The target is a regulatory LuxR family protein from Streptosporangiales, possibly a single domain of it.

Target sequence: MSEVAAAKTPRPAYGPSPNETAGADPLAGLGAREIEVLERLALGHRNRTIAEELHISESTVKFHVANILSKLSVGSRGEAAAFFHSATAI

Starting binder sequence: SEEEFDEPTFEPLYKLVYKLIRNLMKRNKDKKEEYAEIFRKDKKALDELEKEGDREKLMEKLLDIIDDYMELLEEIEAAEEN

Predicted complex (target, then binder):
């Protein structure tokens, strides 16, 4: 059983079948609310729309978006969307 | 445990600011000097807020800068669409 749990280099979710049982979740560093925000950000929703859908302020959305980008080490909305799509495509 | 969240909390967001401004300059070289001036003004404002020691204002300013730079990147993407 290869437990390479320390790697923060996620693979596409469909990729390795053995890793499905390892619990290596590329989204593990994100809280539940941050995942909800990332999901909508990946759909192209703007901060105002996200705030309305989640019933939170735009300032709170800005905080989550910044933390998401920082935690994922990405530098654009497009990169964050690609990361989420790859992590959940399967 | 009175100083648990000193620099590490802000450092990742500073790194994000640098990444965003690099992306702006890379993707719209016609405005490279304009982006450099914007960044210098923003960095100066951040430095002033650090001297004041008001971490809440510093966080708010960082988030505003990040949001502004992301909006500028979005404008570039819209222009590339036609």
């Amino acid at each position: 059983m290869s437990e390479v749990a320390a790697a923060k280099t996620p693979r596409p979710a469909y990729g390795p079948s053995p890793n499905e049982t390892a619990g290596a979740d590329p989204l593990a560093g994100l809280g539940a609310r941050e995942i909800e925000v990332l999901e909508r950000l990946a759909l192209g929703h703007r901060n105002r729309t996200i705030a309305e859908e989640l019933h939170i302020s735009e300032s709170t959305v800005k905080f989550h978006v910044a933390n998401i980008l920082s935690k994922l080490s990405v530098g654009s909305r497009g990169e964050a969307a690609a990361f989420f799509h790859s992590a959940t495509a399967i | 445990s009175e100083e648990e969240f000193d620099e590490p909390t802000f450092e990742p967001l500073y790194k994000l600011v640098y990444k965003l401004i690099r992306n702006l300059m890379k993707r719209n070289k016609d405005k490279k000097e304009e982006y450099a001036e914007i960044f210098r003004k923003d960095k100066k404002a951040l430095d002033e807020l650090e001297k004041e020691g008001d971490r809440e204002k510093l966080m708010e300013k960082l988030l505003d800068i990040i949001d502004d730079y992301m909006e500028l990147l979005e404008e570039i993407e819209a222009a590339e669409e036609n």

All structures and effects here come from a prediction model, and real binding may differ.

## Candidate 1

Q: What does L63K do in the binder's third helix?

A: It is computed to be strongly unfavorable. L63 rests against the target's F63, whereas the lysine variant cannot be placed reliably. A charge probably suits this aromatic surface poorly. The starting design remains the running best.

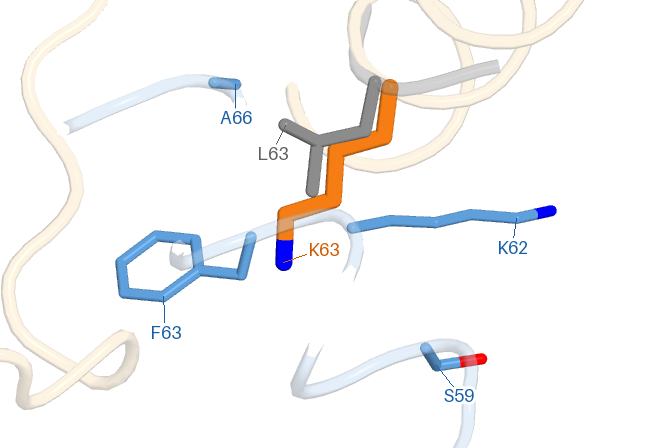
L63K overlaid on the earlier pose near target K62, F63 and A66, with the old side chain gray, the new one orange and target residues blue. Dashes in these pictures mark polar contacts in a single prediction; a bond that most other predictions lack is treated as absent in the text.

## Candidate 2

Q: How does P12Y fare in the first helix?

A: A weaker binder is expected, so proline stays. P12 only grazes the target's S70. With tyrosine the binding position is uncertain, and the contacts offer no explanation.

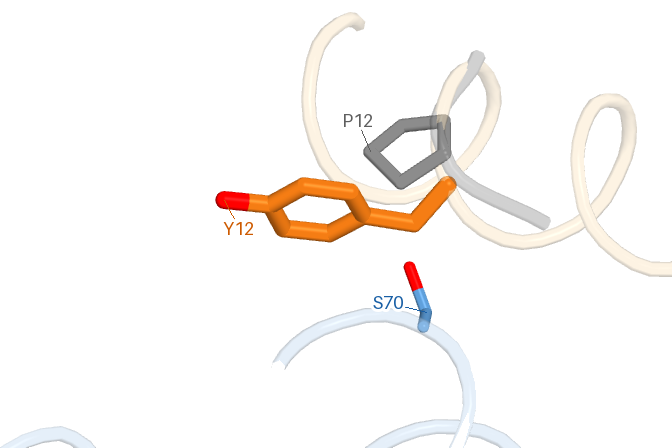
P12Y overlaid on the earlier pose, beside target S70.

## Candidate 3

Q: What follows from K19Y+E74Y?

A: The pair is computed to be highly unfavorable and is dropped. Binder K19 hydrogen-bonds to the backbone of target S73, while binder E74 forms salt bridges with target R46 and R77. Tyrosines remove both charges and no dependable pose emerges, though either substitution could be responsible.

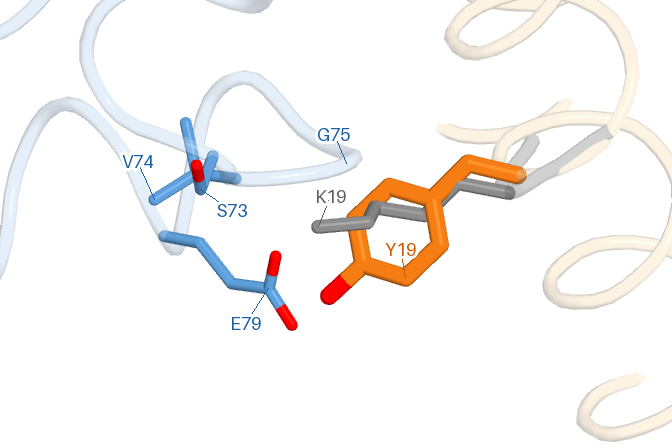
K19Y with target S73, V74, G75 and E79.

## Candidate 4

Q: What about L13P+D67N?

A: This candidate is expected to be a much weaker binder and is set aside. Binder L13 touches target A66, and binder D67 hydrogen-bonds to target N47 beside K62. The variant has no trustworthy placement. Proline may disrupt the first helix, and asparagine removes a charge near the lysine.

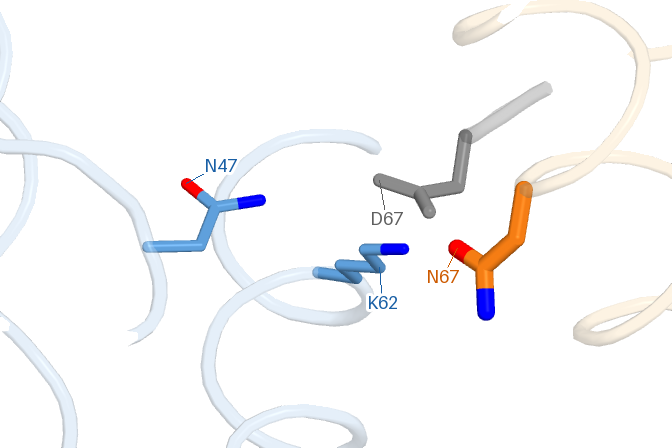
D67N with target N47 and K62.

## Candidate 5

Q: How does L63M compare with the running best?

A: It is computed to be unfavorable, and leucine stays. Methionine is also hydrophobic, yet the model cannot settle on a pose. Leucine's particular shape may matter against the target's F63.

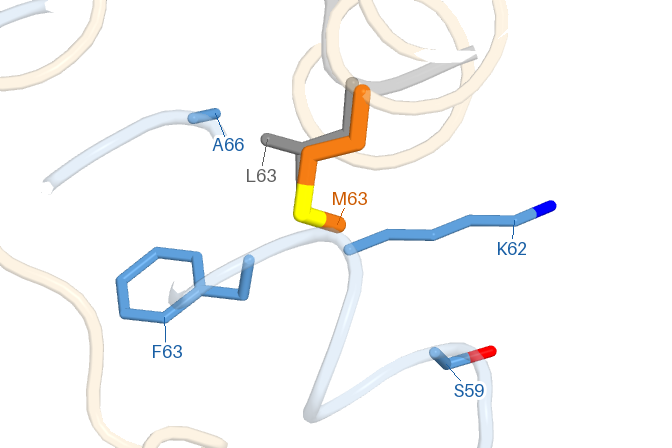
L63M with target S59, K62, F63 and A66.

## Candidate 6

Q: What does M59W do in the third helix?

A: It is expected to give a weaker binder and is not kept. Methionine merely brushes the target's F63, while tryptophan packs against it. That fuller contact does not explain the decline.

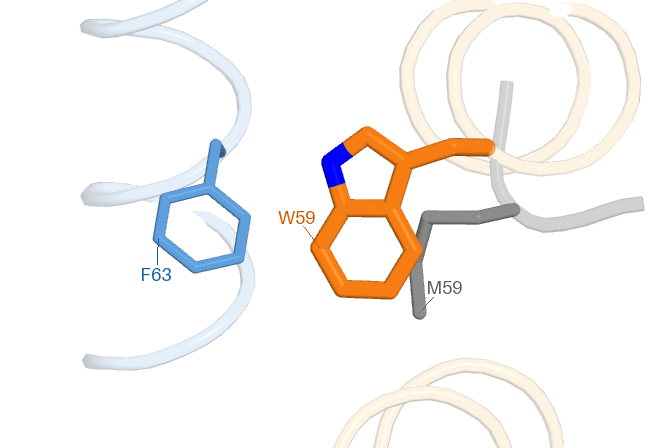
M59W beside target F63.

## Candidate 7

Q: And I66W, further along that helix?

A: The substitution is computed to be very unfavorable and is discarded. Binder I66 sits against the target's small A66. Tryptophan leaves the pose uncertain, perhaps because its rings hold the helices apart.

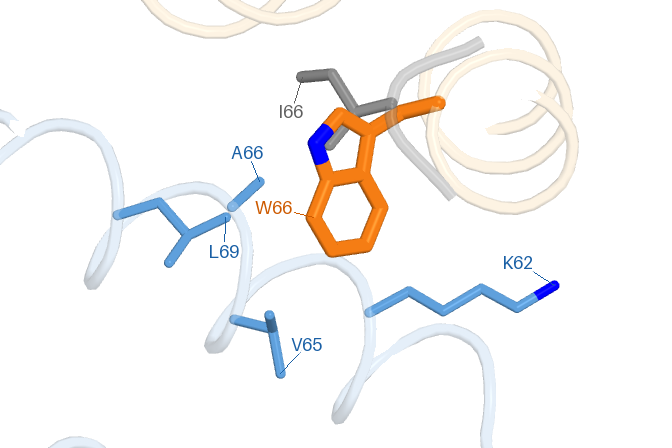
I66W with target K62, V65, A66 and L69.

## Candidate 8

Q: What comes of L63H+E74M?

A: A far weaker binder is expected, so the starting design stands. Histidine puts a polar ring where leucine meets target F63, and methionine cannot form salt bridges with target R46 and R77. No reliable pose results, and the two effects cannot be separated.

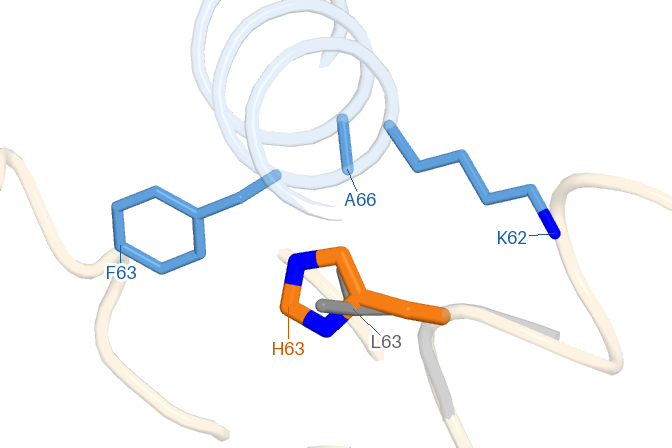
L63H overlaid on the earlier pose near target K62, F63 and A66.

## Candidate 9

Q: How does P12K+K19R fare?

A: The pair is computed to be favorable and becomes the running best. Binder K12 packs against target S70, which proline hardly reached. Binder R19 trades lysine's hydrogen bond to the target's S73 backbone for bonds to the backbone of L69 and V74, plausibly because arginine offers several donors. Binder T9 also gains contact with target F63. Neither substitution can be credited alone.

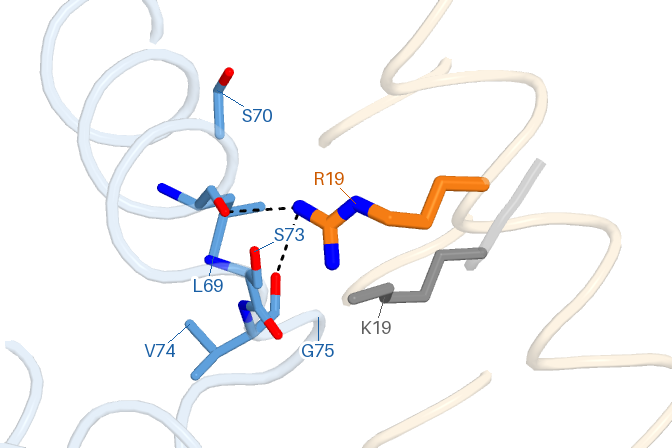
K19R with target L69, S70, S73, V74 and G75.

## Candidate 10

Q: What does S1P+E74Q do?

A: It is expected to make a weaker binder and is not adopted. Binder position 1 has no lasting target contact either way. Binder E74 forms salt bridges with target R46 and R77, but neutral Q74 scarcely reaches R77, and the pose shifts. The lost charge is the likelier cause.

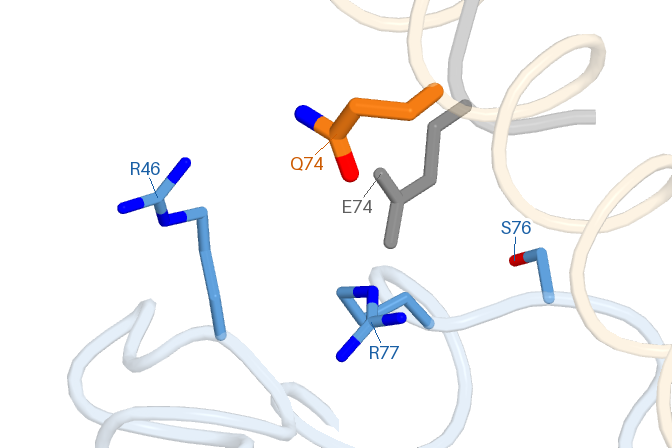
E74Q with target R46, S76 and R77.

## Candidate 11

Q: What happens with M70S in the third helix?

A: It is computed to be strongly unfavorable, so methionine stays. Binder M70 lies against target V65, L69, S76 and R77. Serine makes only a hydrogen bond to the R77 backbone, and the binder shifts. One polar bond apparently cannot replace that nonpolar packing.

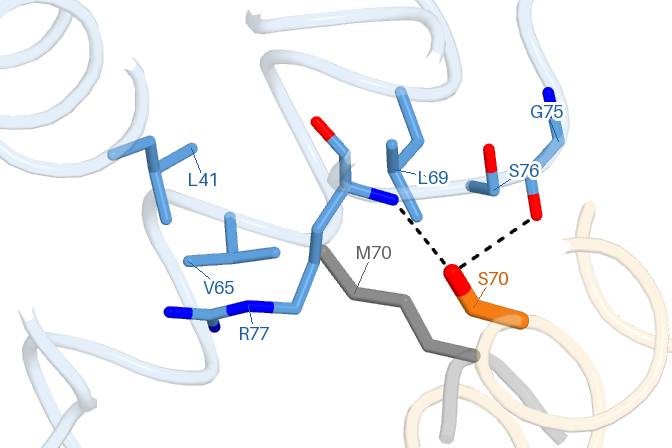
M70S among target L41, V65, L69, S76 and R77.

## Candidate 12

Q: What happens with M70L?

A: This candidate is expected to be a much stronger binder and becomes the running best. Leucine loses contact with target V65 but keeps L69, S76 and R77, while binder N23 regains a hydrogen bond to the target's G75 backbone. The branched, less flexible side chain may fit this hollow better, although contacts alone do not explain so large a gain.

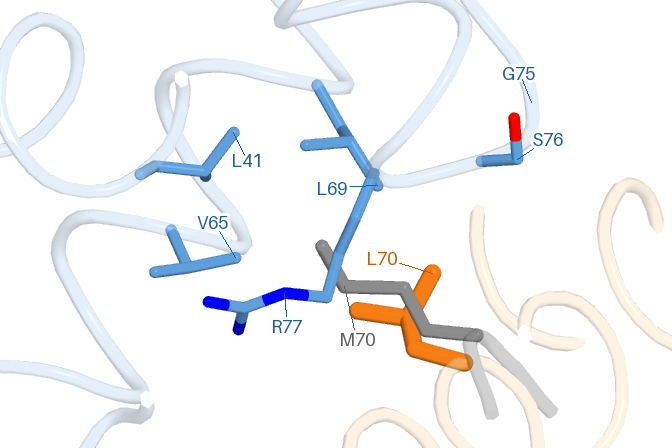
M70L among target L41, V65, L69, S76 and R77.

## Candidate 13

Q: How does K12E+E77A compare?

A: The combination is computed to be highly unfavorable and is dropped. In the running best, binder K12 hydrogen-bonds to target N67, and binder E77 to target S76. Both bonds vanish in a different pose, with E12 against target F63 and A77 against target G75. Either bond may help orient the binder.

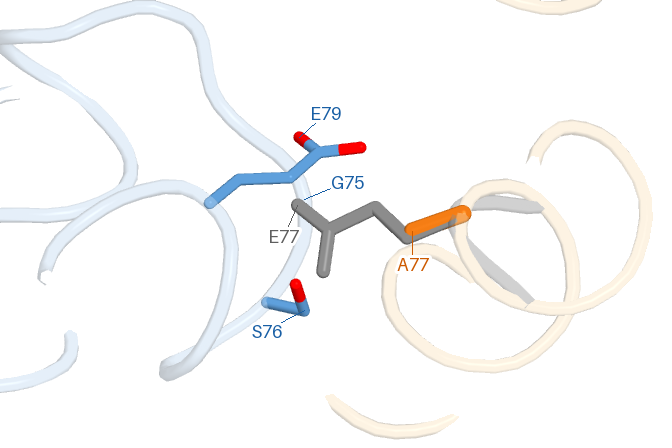
E77A near target G75, S76 and E79, with the old binder overlaid on the new pose.

## Candidate 14

Q: What does F5E do in the binder's opening loop?

A: A weaker binder is expected, and phenylalanine stays. F5 has no consistent target contact here, whereas glutamate lands near the target's E34, where like charges probably repel. Binder P8 also replaces T9 against target F63.

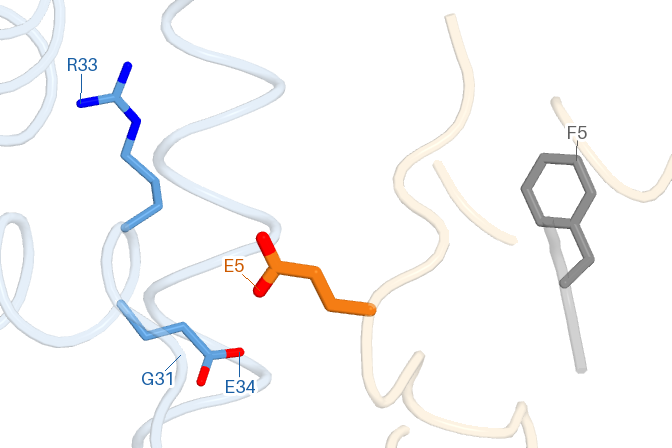
F5E near target G31, R33 and E34, with the old binder overlaid on the new pose.

## Candidate 15

Q: What follows from L20F+L63I?

A: The pair is computed to be very unfavorable and is not kept. Binder F20 retains leucine's contact with target G75 and adds L69, while I63 touches target K62 and F63 just as leucine does. These contacts reveal neither the cause nor which substitution is responsible.

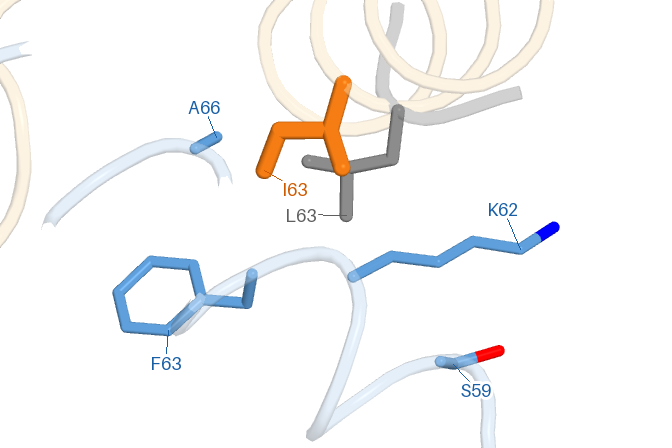
L63I with target S59, K62, F63 and A66.

## Candidate 16

Q: How does L13F fare in the first helix?

A: It is expected to give a stronger binder and becomes the running best. By this stage L13 only skims target A66, whereas phenylalanine packs against target F63, A66 and N67. The larger ring seems to fill spare room beside an aromatic partner.

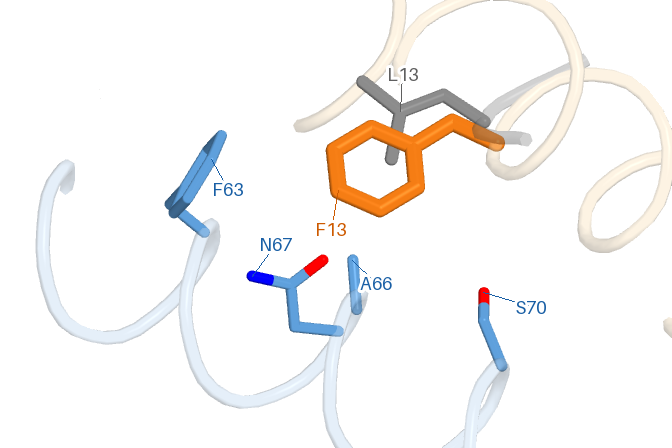
L13F with target F63, A66, N67 and S70.

## Candidate 17

Q: What comes of K12R+L70F?

A: The pair is computed to be unfavorable and is left out. Binder R12 keeps the hydrogen bond to target N67 but loses the packing on S70. Binder F70 adds contact with target V65, while binder R19 and N23 lose hold of target G75. The ring may be too bulky, but its effect is not isolated.

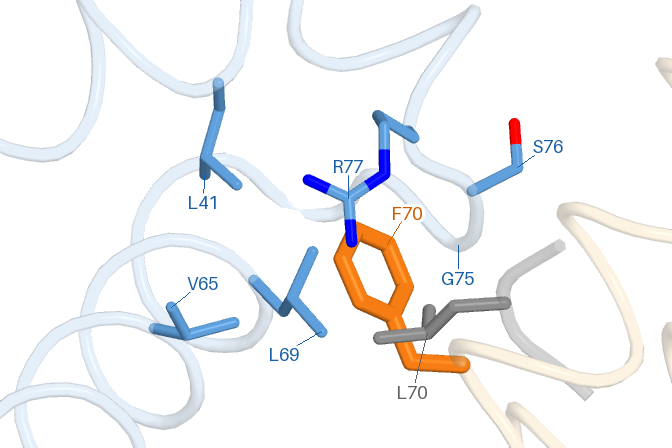
L70F among target L41, V65, L69, S76 and R77.

## The final design

The overall best is candidate 16, carrying P12K+L13F+K19R+M70L. It has a confidently predicted interface and is expected to be a much stronger binder than the start.

Final binder sequence: SEEEFDEPTFEKFYKLVYRLIRNLMKRNKDKKEEYAEIFRKDKKALDELEKEGDREKLMEKLLDIIDDYLELLEEIEAAEEN

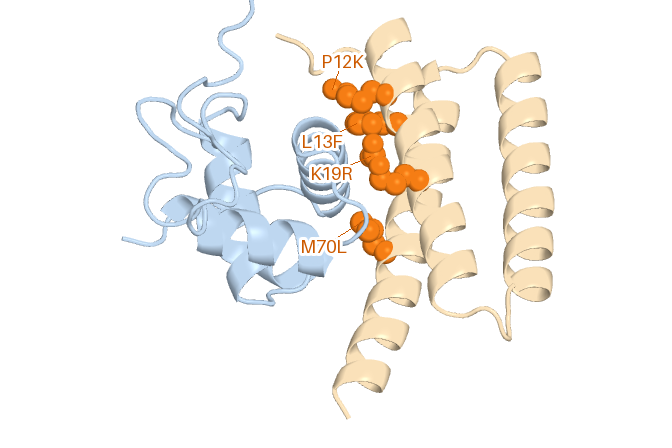
The final complex, with the target pale blue, the binder pale orange and the substituted side chains as orange spheres.

## What this target wants

The predictions favor nonpolar side chains along the target's F63, A66 and L69: phenylalanine at binder position 13, isoleucine at 66, and leucine at 16, 63 and 70. Leucine at 70 brings the largest computed gain.

Around these, they favor polar partners. Binder K12 bonds to target N67, while binder R19 and N23 meet the target's S73 to G75 loop. On the third helix, D64 pairs with target K62, D67 with target N47, E74 with target R77, and E77 with target S76.

The predictions argue against replacing binder L63, putting tryptophan at 59 or 66, shrinking 70 to serine, or placing an acid near target E34. Removing the charge at binder 74 also looks costly, though it is only tried alongside other substitutions. Extra contact alone does not ensure stronger predicted binding.